Engineer: The target is a bacterial group II intron maturase-specific domain-containing protein from Pseudomonadota.

Target sequence: MRLKLKNVNEWARLVRNKYSLSYIWELFCAKLEGHIRYFGVSFNIERVKVFVNKAVLTLFKWLNRRSQRKSFNWEQFSLFIGKNPLPKIKVHHPLF

Starting nanobody, numbered sequentially: QVQLQESGGGLVQPGGSLRLSCAASGSSISGLFVGWYRQAPGKQREPVAISGLDGGTYYAEPVKGRFTISRDNAQNKVYLQMNSLKPEDTAVYYCWLWDAAYNSQSWGQGTQVTVSS

All structures and binding effects here come from computer prediction, not laboratory measurement.

What does D54A do in the binder's CDR2?

Analyst: D54 only grazes the target's L57, yet alanine is predicted to impair binding. The variant has no reliable pose, and so faint a contact doesn't explain why. D54 stays.

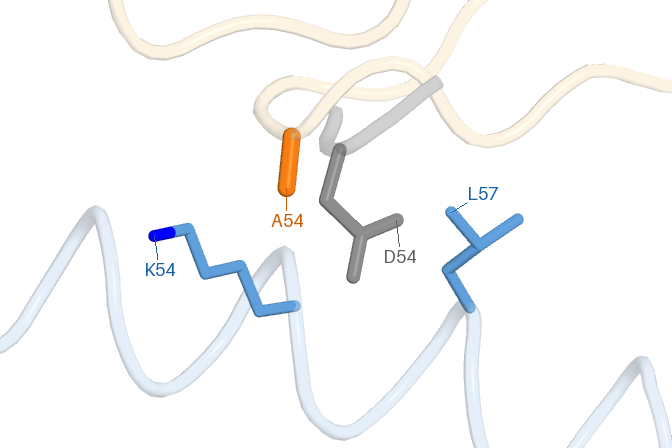
D54A near the target's K54 and L57, with the old side chain gray, the new one orange and target residues blue. Throughout, dashed lines are the polar contacts of just the one model drawn; some don't hold up in repeat predictions, and the text doesn't count them.

Engineer: And a large side chain there, D54Y?

Analyst: Replacing the same lightly touching aspartate, tyrosine also makes binding less likely, by the model. Again the pose is uncertain. Since both smaller and larger residues fail, aspartate's charge may matter on this lysine-rich surface.

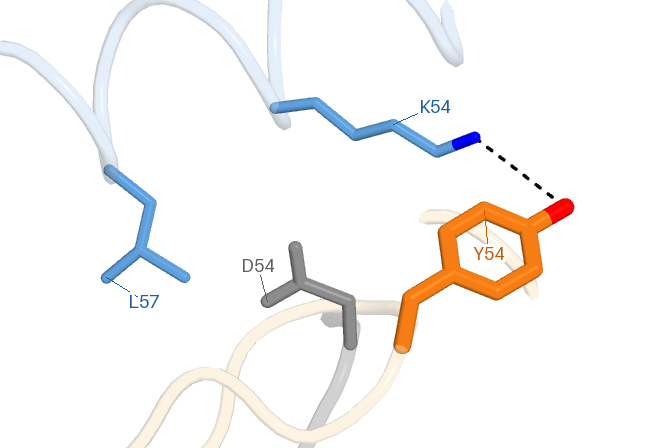
D54Y near the target's K54 and L57.

Engineer: What about G56W, also in CDR2?

Analyst: The glycine has no stable contact with the target. Tryptophan is predicted to improve binding, and this variant becomes the current lead. Its rings rest against the target's L57, F60, K61 and W74, probably covering a largely hydrophobic patch that glycine leaves open. The binder's Y58 leaves F60 and gains a hydrogen bond to the target's E75.

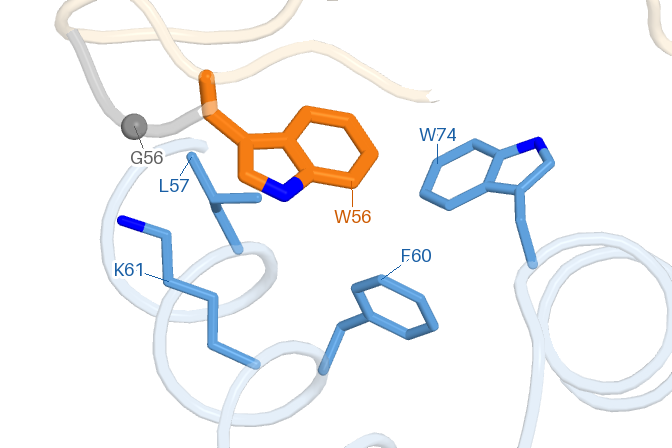
G56W with the target's L57, F60, K61 and W74.

Engineer: How do G31A, D54S and Y58A fare together?

Analyst: G31, in CDR1, brushes the target's N53, and D54 its K54. Y58 lies against the target's W74 and hydrogen-bonds to E75. The combination is less likely to bind than the current lead, by the model. A31 just reaches the target's V50 and N53, while S54 and A58 make no lasting contact. Losing the aspartate or the ring could contribute, but their effects can't be separated.

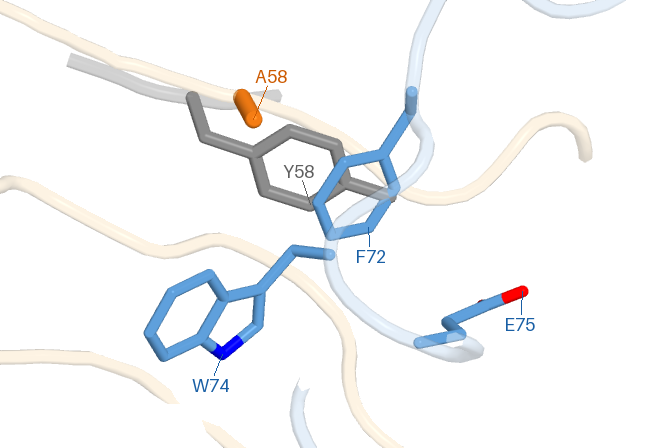
Y58A with the target's F72, W74 and E75.

Engineer: What if the only substitution is Y58F?

Analyst: That removes the hydroxyl from the tyrosine touching the target's W74 and E75. Predicted binding is about the same, so Y58 stays. Phenylalanine keeps the W74 contact without the E75 hydrogen bond, suggesting that bond adds little.

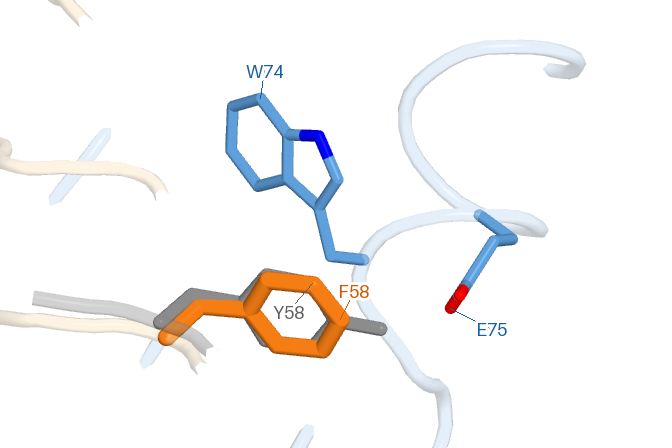
Y58F with the target's W74 and E75.

Engineer: In CDR3, what happens with D99W?

Analyst: D99 forms a salt bridge with the target's K49 and a hydrogen bond with its N53. The model predicts impaired binding. Tryptophan leans on K49 but makes neither polar interaction, and the binder's L53 and A101 lose contact with the target's N53 and K49, respectively. This spot seems to suit a small polar group.

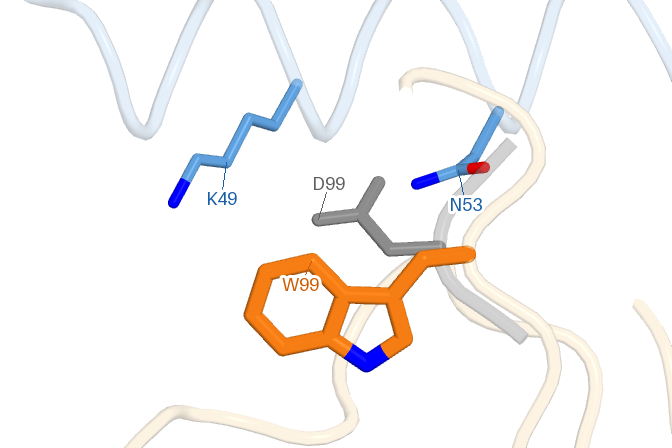
D99W with the target's K49 and N53.

Engineer: And I50L, in CDR2?

Analyst: I50 sits against the target's W74. The substitution leaves predicted binding essentially unchanged and isn't kept. Leucine touches the same ring, so either aliphatic shape appears adequate.

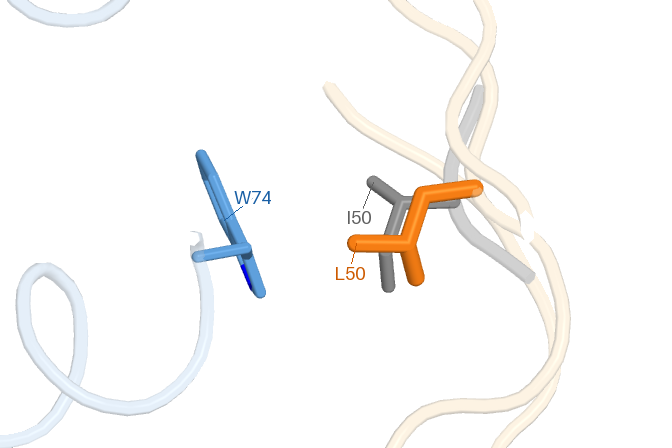
I50L with the target's W74.

Engineer: What does Y102D do in CDR3?

Analyst: Y102 rests on the target's K49 and I89. By the model, the variant is about as likely to bind as the current lead, which stands. Aspartate trades that packing for a salt bridge to K49, apparently an even exchange.

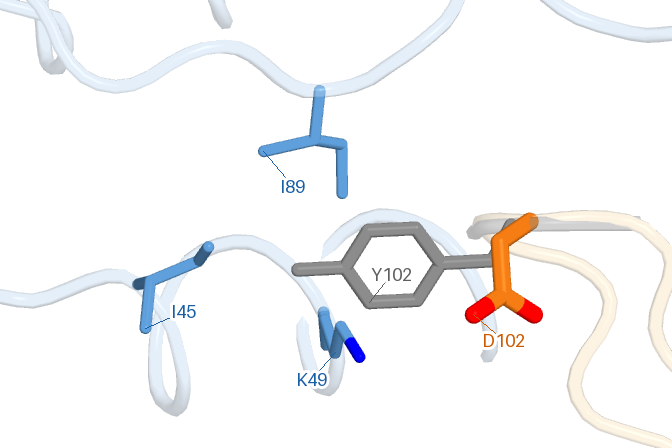
Y102D with the target's I45, K49 and I89.

Engineer: Back in CDR2, how about Y58N?

Analyst: This replaces the ring on the target's W74 and the hydroxyl bonded to E75. Predicted binding hardly moves, and tyrosine remains. Asparagine only skims W74, so an aromatic ring seems dispensable here in this design.

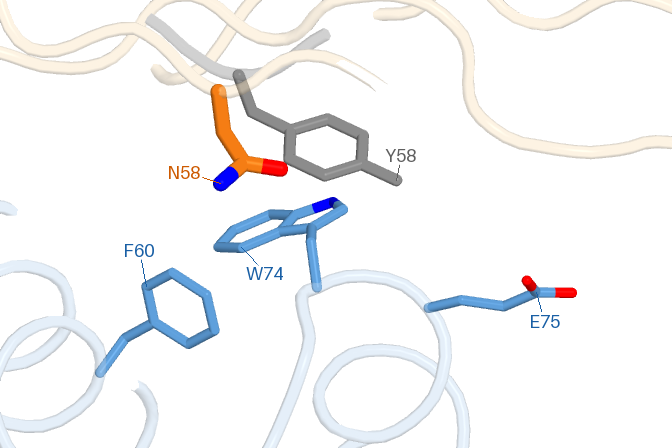
Y58N with the target's F60, W74 and E75.

Engineer: What about N103D, in CDR3?

Analyst: N103 makes only glancing contact with the target's I81 and P85. With aspartate the nanobody is more likely to bind, by the model, and this is now the current lead. D103 settles against the target's K88, where its negative charge plausibly helps, although no salt bridge appears.

The binder's A101 gains a backbone-to-backbone hydrogen bond with the target's I89, W98 reaches the target's L86, and framework Y37 hydrogen-bonds to its S78. Y58 loses its bond to E75. Better seating of CDR3 along the target's loop may explain the gain.

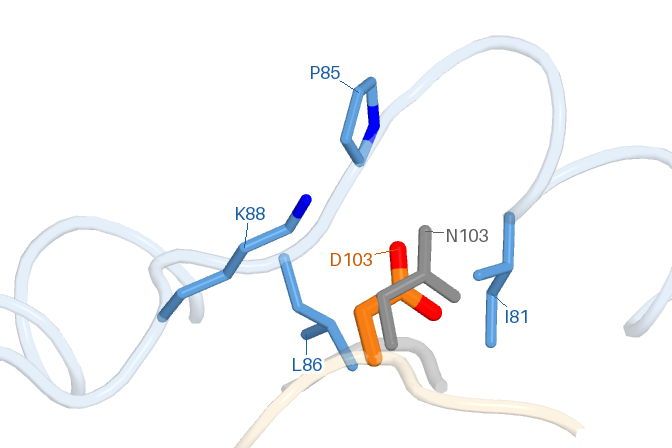
N103D with the target's I81, P85, L86 and K88.

Engineer: How does D99E compare?

Analyst: It lengthens the side chain that bonds to the target's K49 and N53, keeping the charge. That is predicted to impair binding. Glutamate scarcely touches K49, and the binder's neighboring A100 loses its packing on the target's N53 and V56. Charge alone seems insufficient; aspartate's shorter reach probably fits better.

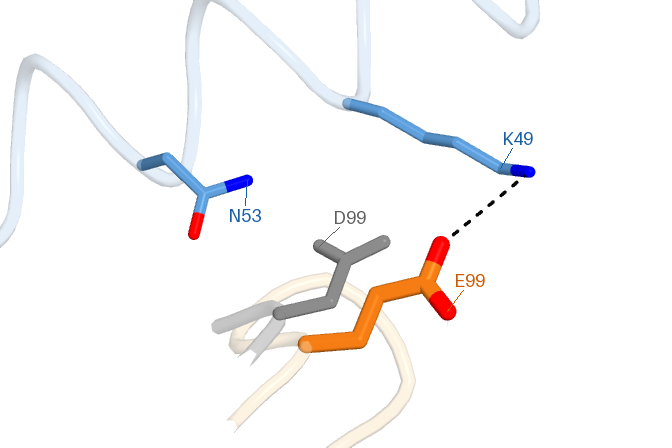
D99E with the target's K49 and N53.

Engineer: And L32F, in CDR1?

Analyst: L32 lightly touches the target's N53. Phenylalanine leaves the design less likely to bind, by the model. The ring adds no real contact, while the binder's D99 loses its salt bridge to K49 and Y37 its hydrogen bond to the target's S78. The extra bulk may shift how the binder sits.

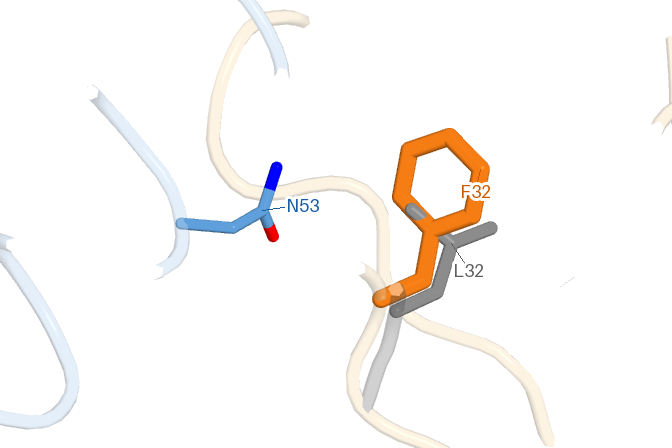
L32F with the target's N53.

Engineer: What does Y58I do?

Analyst: In the current lead, Y58 lies on the target's W74 and hydrogen-bonds to that residue's backbone. Impaired binding is the prediction. Isoleucine merely grazes the target's N64. The binder's D54 gains a salt bridge to the target's K61, but Y37, W98 and A100 lose contacts with its S78, L86 and N53. Since asparagine is tolerated earlier, ring loss alone is a doubtful explanation; isoleucine's branching or the altered pose of this lead may matter.

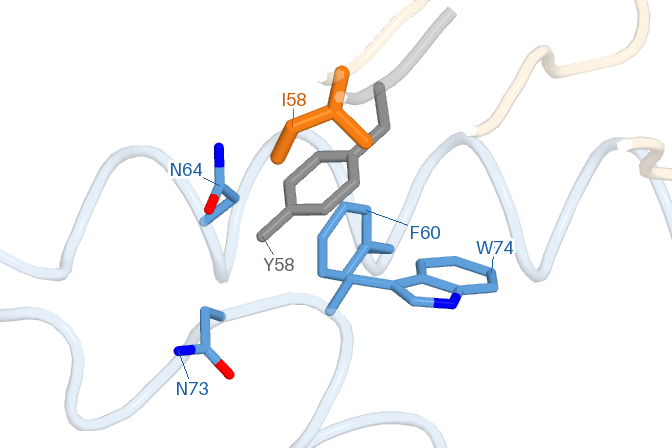
Y58I with the target's F60, N64, N73 and W74.

Engineer: What about combining I50L, Y58E and Y102P?

Analyst: I50 and Y58 both touch the target's W74, and Y102 its K49 and I89. Together the substitutions are predicted to impair binding. L50 holds on to W74, but E58 and P102 have no consistent contacts. Framework Y37 and P47 also lose their interactions with W74. I50L is neutral alone in an earlier lead, so the other two are likelier causes, though neither is isolated.

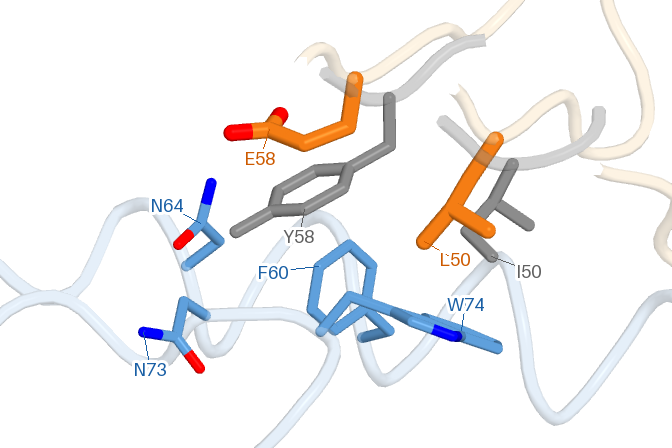
Y58E and I50L with the target's F60, N64, N73 and W74.

Engineer: And A101D, in CDR3?

Analyst: A101 nestles among the target's K49, V52 and I89, with its backbone bonded to I89. The variant is far less likely to bind, by the model, and no dependable pose emerges. Despite the nearby lysine, this snug, mostly hydrophobic site probably cannot accommodate a larger, charged group.

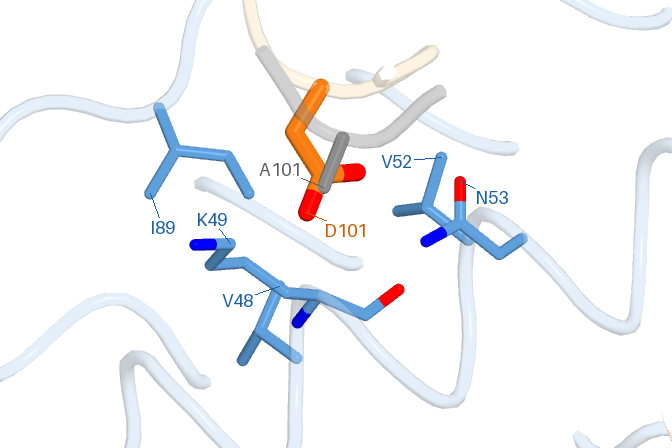
A101D with the target's V48, K49, V52, N53 and I89.

Engineer: How do L32I, Y58F and W98F do together?

Analyst: L32 brushes the target's N53, and Y58 packs and bonds with its W74. W98, in CDR3, spans the target's V56, W74, F77, I81 and L86. This set is predicted to improve binding and becomes the current lead.

I32 fits against the target's K49 and N53, F58 against W74 and E75, and F98 retains only I81. The binder's D54 gains a salt bridge to the target's K54, while D99 loses its own to K49. Closer CDR1 packing may help, but no single substitution can be credited.

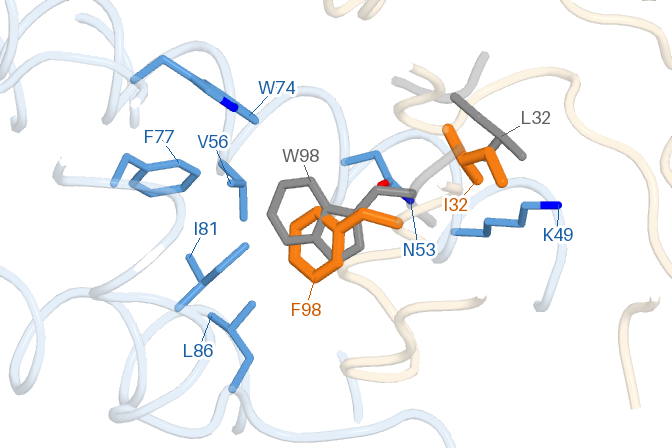
W98F and L32I with the target's K49, N53, V56, W74, F77, I81 and L86.

Engineer: What happens with I32R?

Analyst: It replaces the isoleucine lying on the target's K49 and N53, and the model expects it to impair binding. Arginine forms a salt bridge with the target's E46, but its positive charge sits close to K49, and the binder's D99 loses contact with that lysine. Repulsion may outweigh the new bridge, and, as with phenylalanine, size may be a problem.

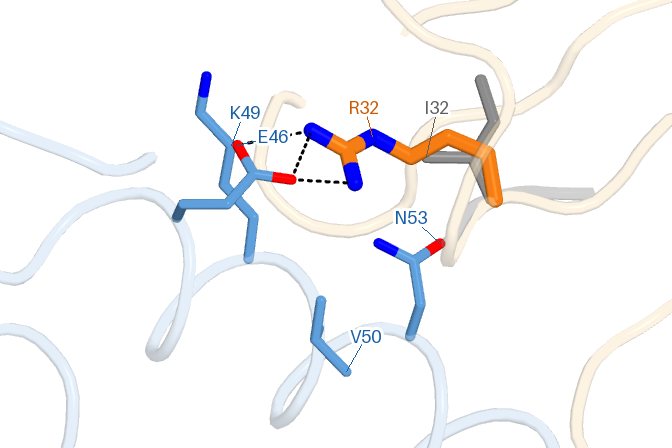
I32R with the target's E46, K49, V50 and N53.

Engineer: And S28E, F58Y and D99T together?

Analyst: S28, in CDR1, just touches the target's K49. F58 rests on its W74 and E75, and D99 touches K49 and hydrogen-bonds to N53. By the model, this variant is less likely to bind, so the current lead stands.

Y58 regains a hydrogen bond to E75, but E28 approaches the target's like-charged E46 and T99 only skims K49. The binder's A100 loses its hold on N53, and D54 its salt bridge. Charge repulsion and the loss of D99 are both plausible causes.

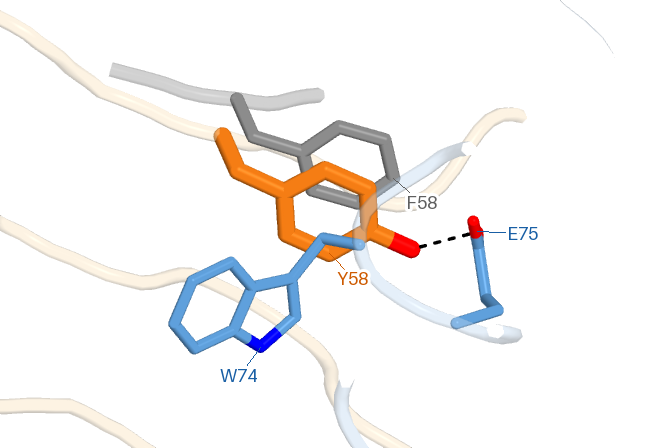
F58Y with the target's W74 and E75.

Engineer: Which design comes out best overall?

Analyst: The one carrying L32I, G56W, Y58F, W98F and N103D. It is predicted to be far more likely to bind than the starting nanobody, with moderate confidence in the modelled interface.

Its sequence is: QVQLQESGGGLVQPGGSLRLSCAASGSSISGIFVGWYRQAPGKQREPVAISGLDGWTFYAEPVKGRFTISRDNAQNKVYLQMNSLKPEDTAVYYCWLFDAAYDSQSWGQGTQVTVSS

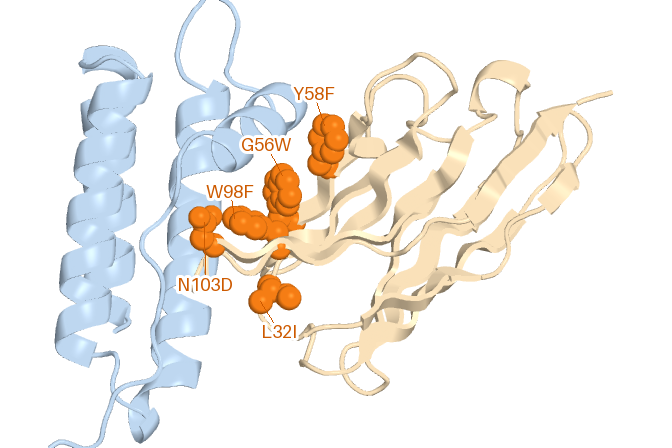
The final complex, with the target pale blue, the binder pale orange and side chains that differ from the start as orange spheres.

Engineer: What does this target want from a binder?

Analyst: The predictions favor hydrophobic cover over the target's helical surface around L57, F60 and W74. Tryptophan at binder position 56 supplies it, while F33, framework P47, W96, an aliphatic residue at 50 and an aromatic at 58 also gather around W74. Phenylalanine at 98 meets the target's I81, though its own contribution is unresolved.

Around the target's K49, V52 and N53, they favor compact binder residues: isoleucine at 32, aspartate at 99 for the N53 hydrogen bond, A100 for its backbone bond to N53, and alanine at 101 tucked beside I89. Aspartates at 54 and 103 suit the target's K54 and its loop around K88. Position 102 accepts tyrosine or aspartate.

They disfavor larger side chains at 32 and 99, replacing D54, isoleucine at 58, and especially aspartate at 101. Charges placed beside like charges, at the target's K49 or E46, also look best avoided.